# Mutating a helical minibinder against a Burkholderiales DUF4440 protein

The binder covers a mixed surface on a DUF4440 domain-containing protein from Burkholderiales. Strands and loops present exposed tyrosine and tryptophan rings, with acidic side chains and a short helical stretch nearby.

Target sequence: MPRPLNEQQAIHALYSRMHRAMVASDTRTLASMLTDDFCLVHMTGYDQPRSEWLAHIESGQMRYHNSVEEDVVVKVDGNKATLRGRNRVNADIWGARGIWPLQLDIDLTLHDGQWLMSGARASTY

Starting binder, 64 residues: MSLLEQAKELQKSMEELVKSGDKEGSAEIMDKLFKELKKLNKEAKGDPDASEVAMEITLSFGAV

Structure prediction before any mutation:
């Protein structure tokens, strides 16, 4: 199925919107961007379910104060895509306040004309 | 037990839980360990060795 021009731009905009929703603690918007089986994998191999990640944002255990985008690379392959995003995130994570050089390696799938994030791996750069 | 020892014990507990592979049985335990991490991050202020370990845990398990 042919894809509209600017698929890379659409996926990049989705990533930017995800960070804005994180800063706003807007878990409803975040949930709308994720597949039902989305998981976030941490560097240690801890596989954090979608519901846990969203609950931790909702409860304030992960509080994002601002996020500055530094680099985004998008690759599209049919109805699948990957994105590597690098942001400097000013956050309070489980009581630790700091600026985190966050890299997310995100997998995406196309669902009814809408790109959704199907999984992500978190690391630092 | 010192704050540094508490930090190292917490780190070991979280690493072992991830390595065990028991994901369904461990979600409640992991949540408890994250709450211990939050307490440790507060208590370790002023103790640079304990704070360093607590930050390593936070980056490795909790930063997103």
């Amino acid at each position: 199925m042919p894809r509209p021009l600017n698929e890379q731009q659409a996926i990049h905009a989705l990533y930017s919107r995800m960070h804005r929703a994180m800063v706003a603690s807007d878990t409803r918007t975040l949930a709308s961007m994720l597949t039902d089986d989305f998981c976030l994998v941490h560097m240690t191999g801890y596989d954090q379910p979608r519901s846990e990640w969203l609950a931790h944002i909702e409860s304030g255990q992960m509080r994002y104060h601002n996020s500055v985008e530094e680099d985004v690379v998008v690759k599209v392959d049919g109805n699948k895509a990957t994105l590597r995003g690098r942001n400097r995130v000013n956050a309070d994570i489980w009581g630790a306040r700091g600026i985190w050089p966050l890299q997310l390696d995100i997998d995406l799938t196309l669902h009814d004309g809408q790109w959704l994030m199907s999984g992500a791996r978190a690391s630092t750069y | 037990m010192s704050l540094l020892e508490q930090a190292k014990e917490l780190q070991k507990s979280m690493e072992e839980l991830v390595k065990s592979g028991d994901k369904e049985g461990s979600a409640e335990i992991m949540d408890k360990l994250f709450k211990e991490l939050k307490k440790l991050n507060k208590e370790a202020k002023g103790d640079p060795d304990a704070s360093e370990v607590a930050m390593e845990i936070t980056l490795s398990f909790g930063a997103v």

In the starting model, binder V18, M30 and F34 gather around target Y46, and binder F34, K38 and N41 meet target W94. The binder's third helix lies against target W100 and T44. All structures and changes in binding described here come from computation, and none has been checked by measurement.

Each variant is built on the current lead and compared with it. Mutations always refer to the binder.

## N41P

Predicted binding is greatly reduced. N41, in helix 2, hydrogen-bonds to the backbone of target W94 and rests against G95 and A96. Proline cannot supply that side-chain bond and tends to disrupt helices, either of which could explain why the variant cannot be placed reliably.

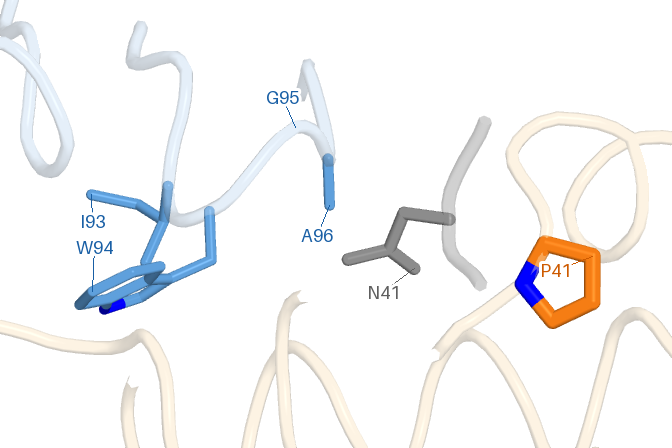
N41P laid onto the earlier pose near target W94, G95 and A96, with the old side chain gray, the new one orange and target residues blue. Throughout, dashed lines are the polar contacts of just the one model drawn; the discussion ignores those that don't recur across predictions.

## L59R

This variant ranks far worse. L59, in helix 3, lies against target W100, and with arginine the binding mode becomes uncertain. A long, charged side chain is probably a poor substitute for leucine's compact hydrophobic contact.

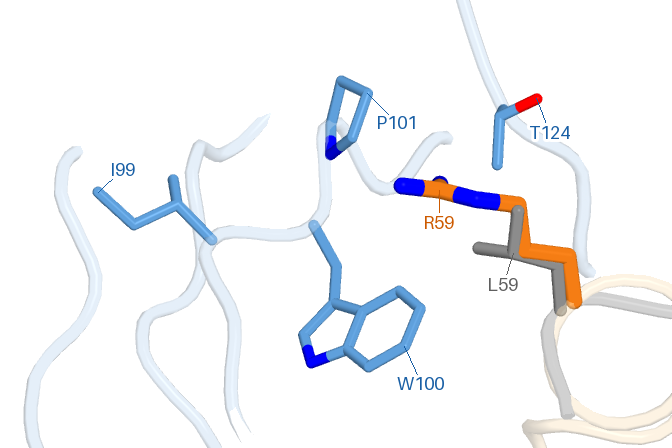
L59R laid onto the earlier pose near target W100 and P101.

## A63Y

The modelled interface deteriorates. A63, in the binder's tail, only grazes target H42, I93, W100, L102 and A122. Tyrosine yields no dependable pose, which suggests that this space is too tight for a ring.

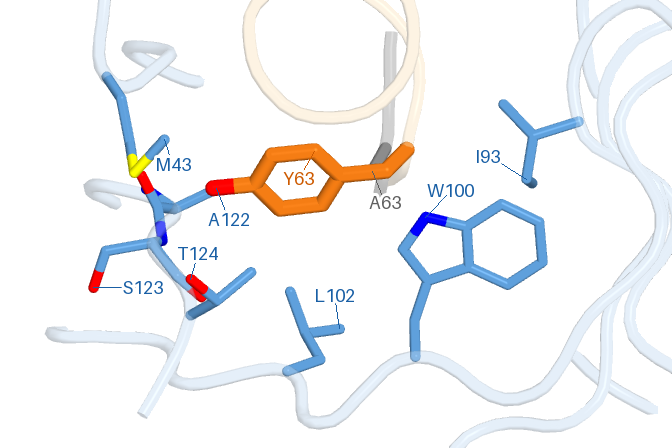
A63Y with target I93, W100, L102 and A122.

## A27R

Predicted binding is improved. Alanine at this helix 2 position has no consistent contact with the target, whereas arginine reaches target P49 and forms a salt bridge with E52. Length and positive charge appear to suit this acidic edge, and A27R becomes the current lead.

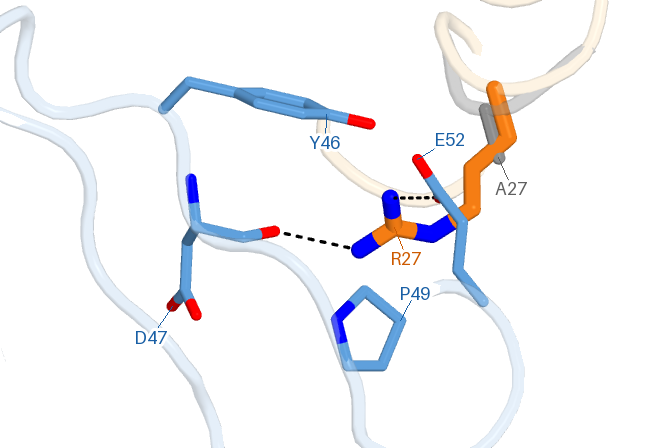
A27R with target P49 and E52.

## R27F

Phenylalanine comes out far behind in the prediction. It cannot keep arginine's salt bridge with target E52, and the complex is no longer modelled with confidence. A rigid, bulky ring may also fit poorly beside target P49.

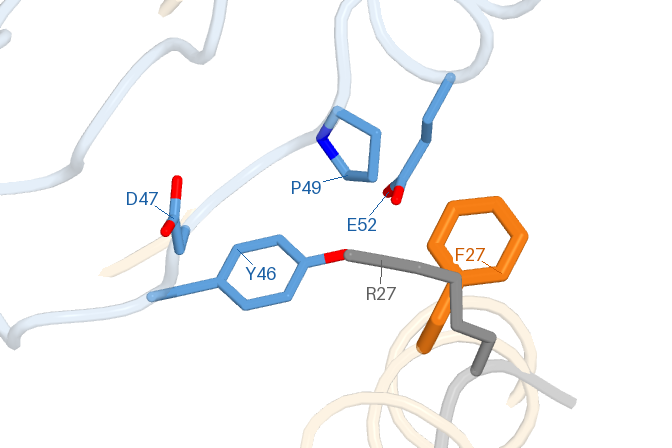
R27F with target P49 and E52.

## M55R

The variant is far inferior by the score. M55, in helix 3, normally sits against target A96 and W100. Arginine instead contacts and hydrogen-bonds to target Y46 and pairs with E52, but with the binder in a different pose. These contacts therefore come at the expense of the original arrangement, which seems to favor a nonpolar residue here.

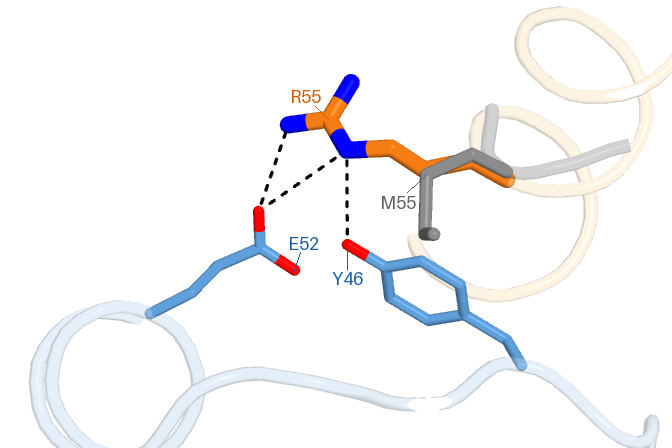
M55R with target Y46 and E52, with the old binder laid onto the new pose.

## S26R

The modelled interface improves. Serine in helix 2 makes no lasting contact, while arginine lies along target Y46, hydrogen-bonds to the backbone of D47 and forms a salt bridge with its side chain. It plausibly suits the site because it can serve an aromatic ring and an acid at once.

Elsewhere, binder D31 gains a hydrogen bond to target H56, and binder F61 meets target Y46. Binder R27 leaves target P49 and now rests against E52. The current lead becomes S26R/A27R.

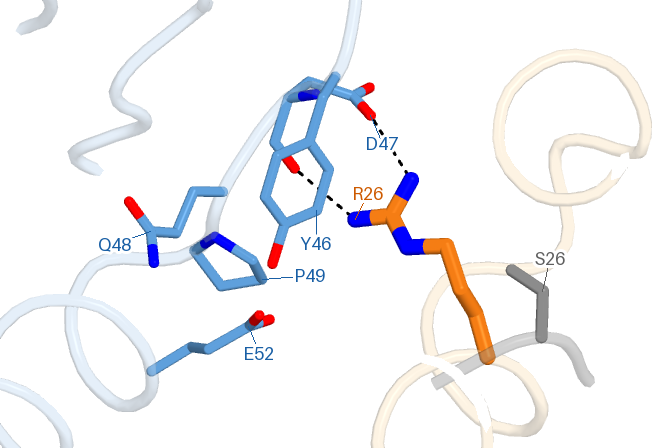
S26R with target Y46 and D47.

## S60E

Glutamate ranks better. S60, in helix 3, hydrogen-bonds through its backbone to target T44, including a backbone-to-backbone bond. E60 loses that particular link but still bonds to T44 through its backbone, and adds packing against it. The extra packing may outweigh this loss and that of binder K23's packing against target D47. S60E is carried forward, giving S26R/A27R/S60E.

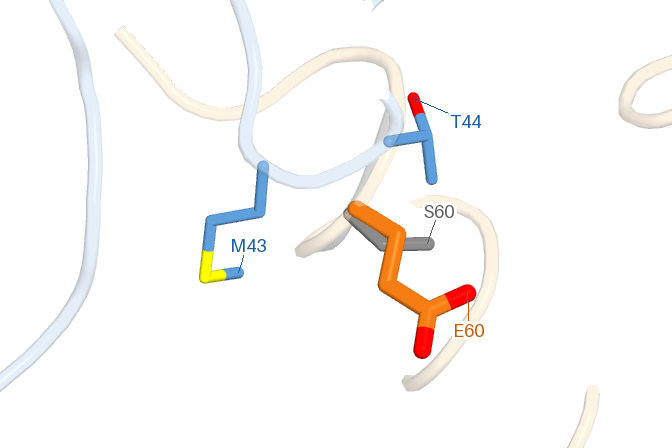
S60E with target M43 and T44.

## T58V

Despite the similar shape of the two side chains, predicted binding is sharply reduced. Both touch target I93, A96 and W100 from helix 3. Binder M55 loses target W100, while binder F34 gains target H56 and binder V64 gains target H42. The contacts do not explain so large a drop, though threonine's hydroxyl may matter.

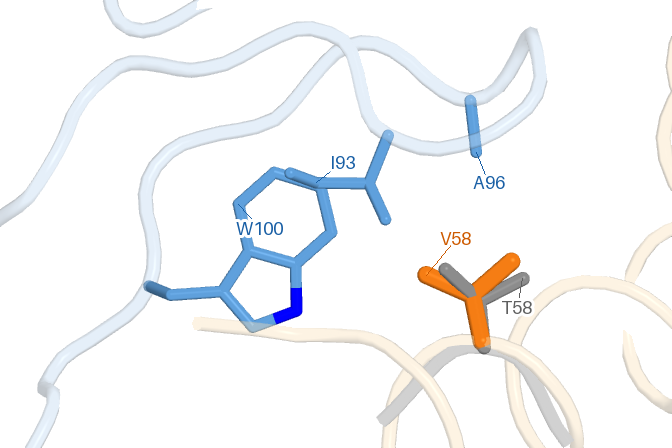
T58V with target I93, A96 and W100.

## N41Y

Tyrosine ranks far worse, and the binder's placement becomes unreliable. Asparagine's small amide bonds to the backbone of target W94, a geometry that a large ring is unlikely to reproduce. Together with proline, this suggests a need for a compact hydrogen-bonding residue.

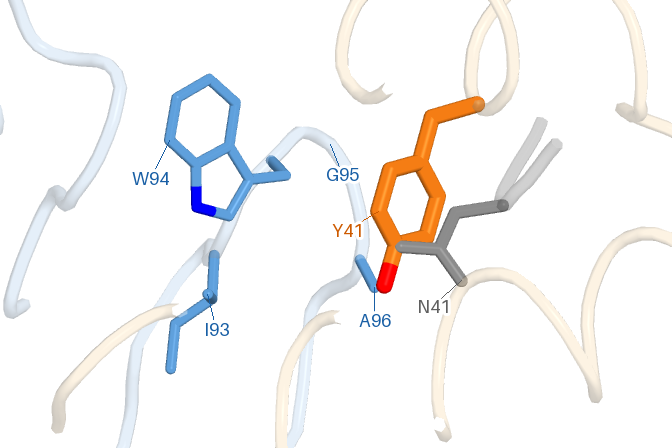
N41Y with target W94, G95 and A96.

## K23R

Predicted binding is essentially unchanged. From the loop before helix 2, lysine and arginine both form a salt bridge with target D47. Either positive group seems adequate, and the current lead keeps K23.

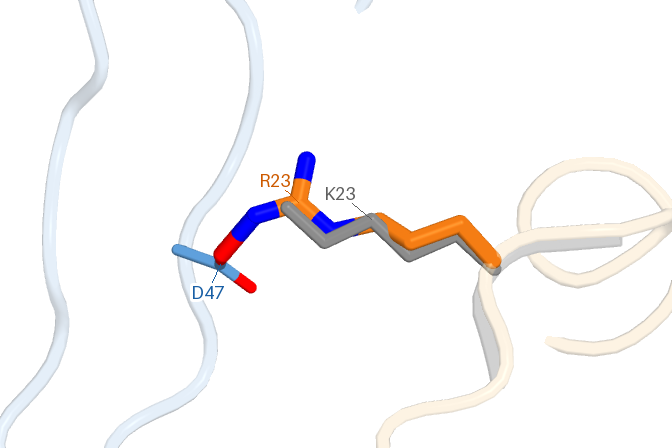
K23R with target D47.

## K38G

This mutation comes out behind in the prediction. K38, in helix 2, hydrogen-bonds to target Q61 and lays its chain against W94. Glycine loses the bond, hardly reaches the ring and may loosen the helix.

Binder D31 also loses its bond to target H56. New links from binder R27 to target S51 and E52, and from binder F34 to target H56, apparently do not compensate.

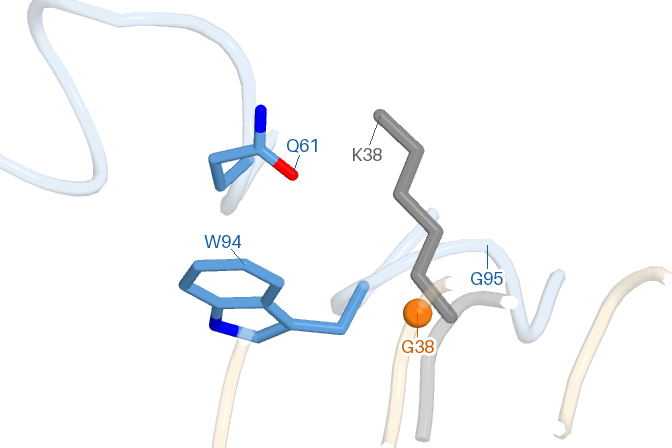
K38G with target Q61 and W94.

## F34L

Leucine is inferior by the score. F34 spans target Y46 and W94 from helix 2, but leucine reaches only W94. Binder F61 also loses its backbone bond to target H42 and its contact with Y46. The larger ring may hold this whole aromatic cluster together.

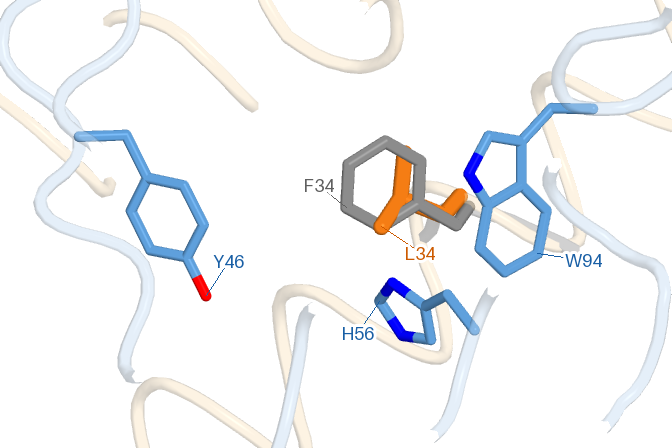
F34L with target Y46 and W94.

## D31A

Predicted binding is reduced. Aspartate in helix 2 hydrogen-bonds to target H56, while alanine makes no regular contact. Binder R27 also slips off target E52, although binder K23 regains packing against target D47. The polar link to the histidine appears worth keeping.

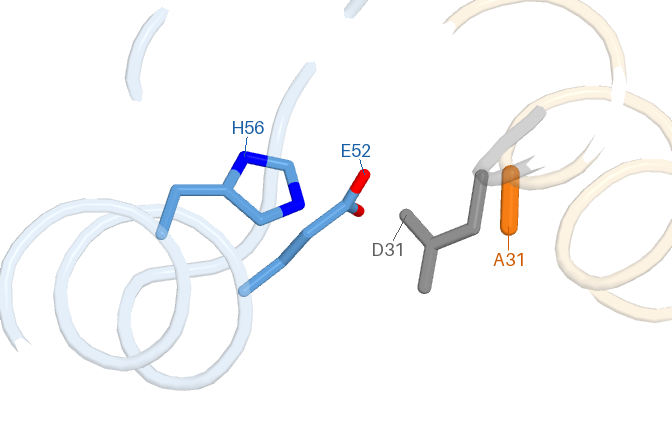
D31A with target E52 and H56.

## R26Y

The modelled interface deteriorates considerably. Tyrosine keeps the contact with target Y46 but loses both the salt bridge and the backbone bond to D47. Binder R27 shifts from target E52 to P49, and binder D31 loses target H56. Arginine's value here probably lies largely in its charged, hydrogen-bonding tip.

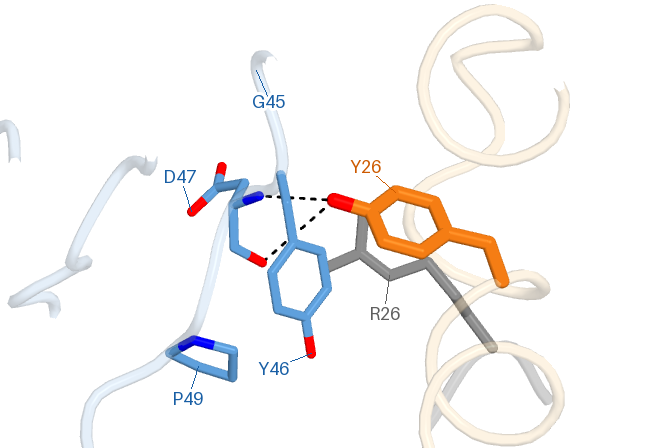
R26Y with target Y46 and D47.

## F61I

Isoleucine comes out far behind in the prediction. Like phenylalanine at this helix 3 position, it touches target T44 and Y46 and bonds through its backbone to H42. Binder K23 and F34 even gain packing against target D47 and H56, respectively. The contacts leave the loss unexplained, though a flat ring may fit better than a branched chain.

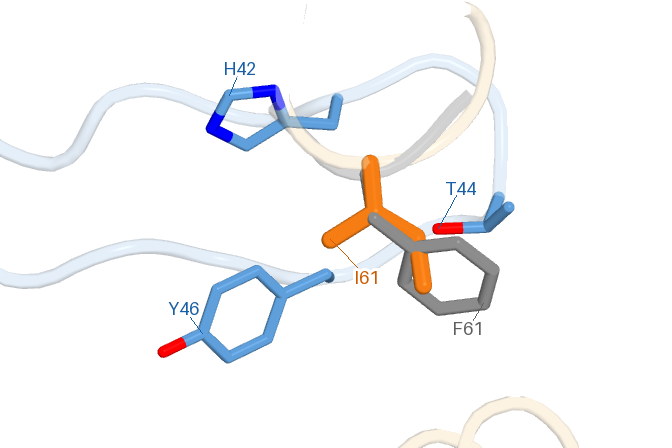
F61I with target H42, T44 and Y46.

## R27A

Returning to alanine leaves predicted binding about the same. In the current lead, R27 simply rests against target E52, and alanine does so too. The arginine's earlier advantage seems to have faded since R26 and E60 arrived, so a useful mutation need not stay useful as its surroundings change. R27 is retained.

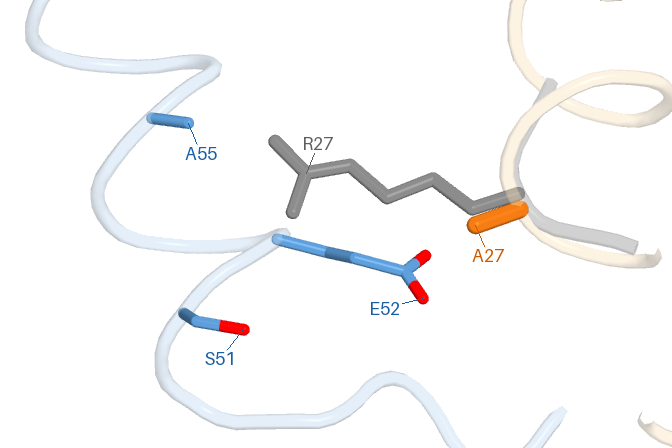
R27A with target S51, E52 and A55.

## R27V

Valine ranks worse. It keeps the contact with target E52 and adds P49, while binder F34 gains target H56, so lost contacts are not the explanation. Since alanine is tolerated, lost charge is also an unlikely cause. Valine's branching may sit less comfortably in this helix.

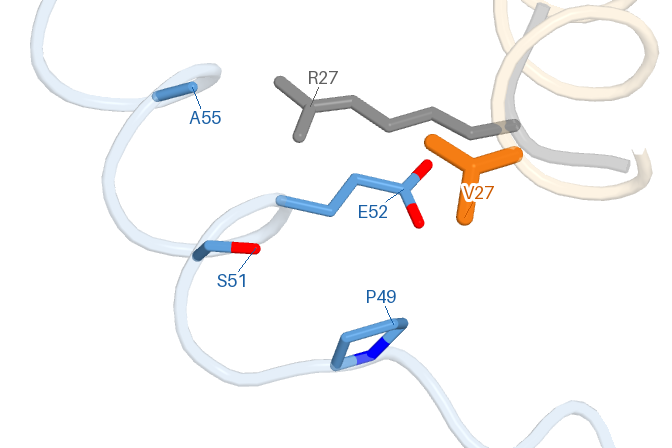
R27V with target P49 and E52.

## L37K

Predicted binding is greatly reduced. L37, in helix 2, only brushes target W94, yet lysine leaves the binder without a trustworthy pose. The leucine may support the binder's own core or border a nonpolar patch where a charge is costly.

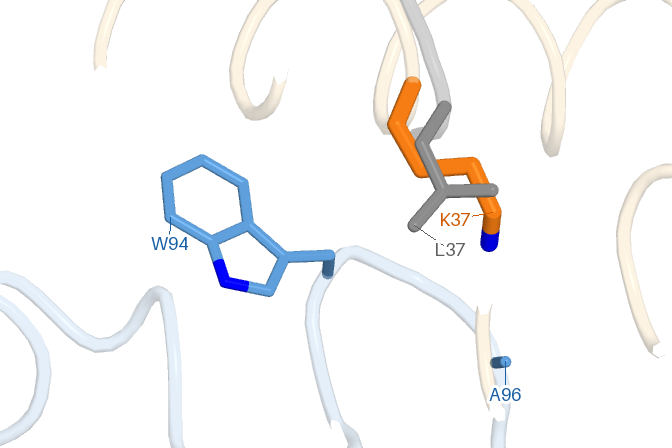
L37K with target W94 and A96.

## The resulting design: S26R/A27R/S60E

The best design carries S26R/A27R/S60E. It ranks far better than the starting binder, and its interface is predicted with confidence.

Final sequence: MSLLEQAKELQKSMEELVKSGDKEGRREIMDKLFKELKKLNKEAKGDPDASEVAMEITLEFGAV

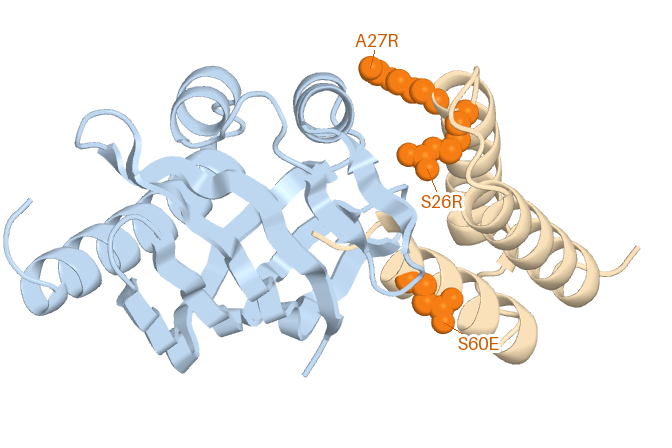
The whole final complex, with the target pale blue, the binder pale orange and the side chains that differ from the start as orange spheres.

## What this target wants from a binder

The predictions favor close packing around the target's exposed rings. Binder F34 and F61 flank target Y46, and both do better than the aliphatic replacements tried. Target W100 is best served by uncharged binder M55, T58 and L59, with threonine strongly preferred to valine. Binder V18 and M30 also meet target Y46, and binder V64 meets target L40, W53 and Y64, but these positions are untested.

Around that center, the models favor well-placed polar groups. Target D47 suits arginine at binder position 26 and either lysine or arginine at 23. Binder D31 bonds to target H56, binder K38 to target Q61, and binder N41 to the backbone of target W94. Glutamate is preferred to serine at binder position 60, beside target T44. Position 27 accepts arginine or alanine in the final context.

The predictions argue against positive charge at binder positions 37, 55 and 59, bulky rings at 26, 27, 41 and 63, proline at 41, glycine at 38 and valine at 27. Even conservative swaps deserve caution, since a side chain can keep all its neighbours and still rank far worse.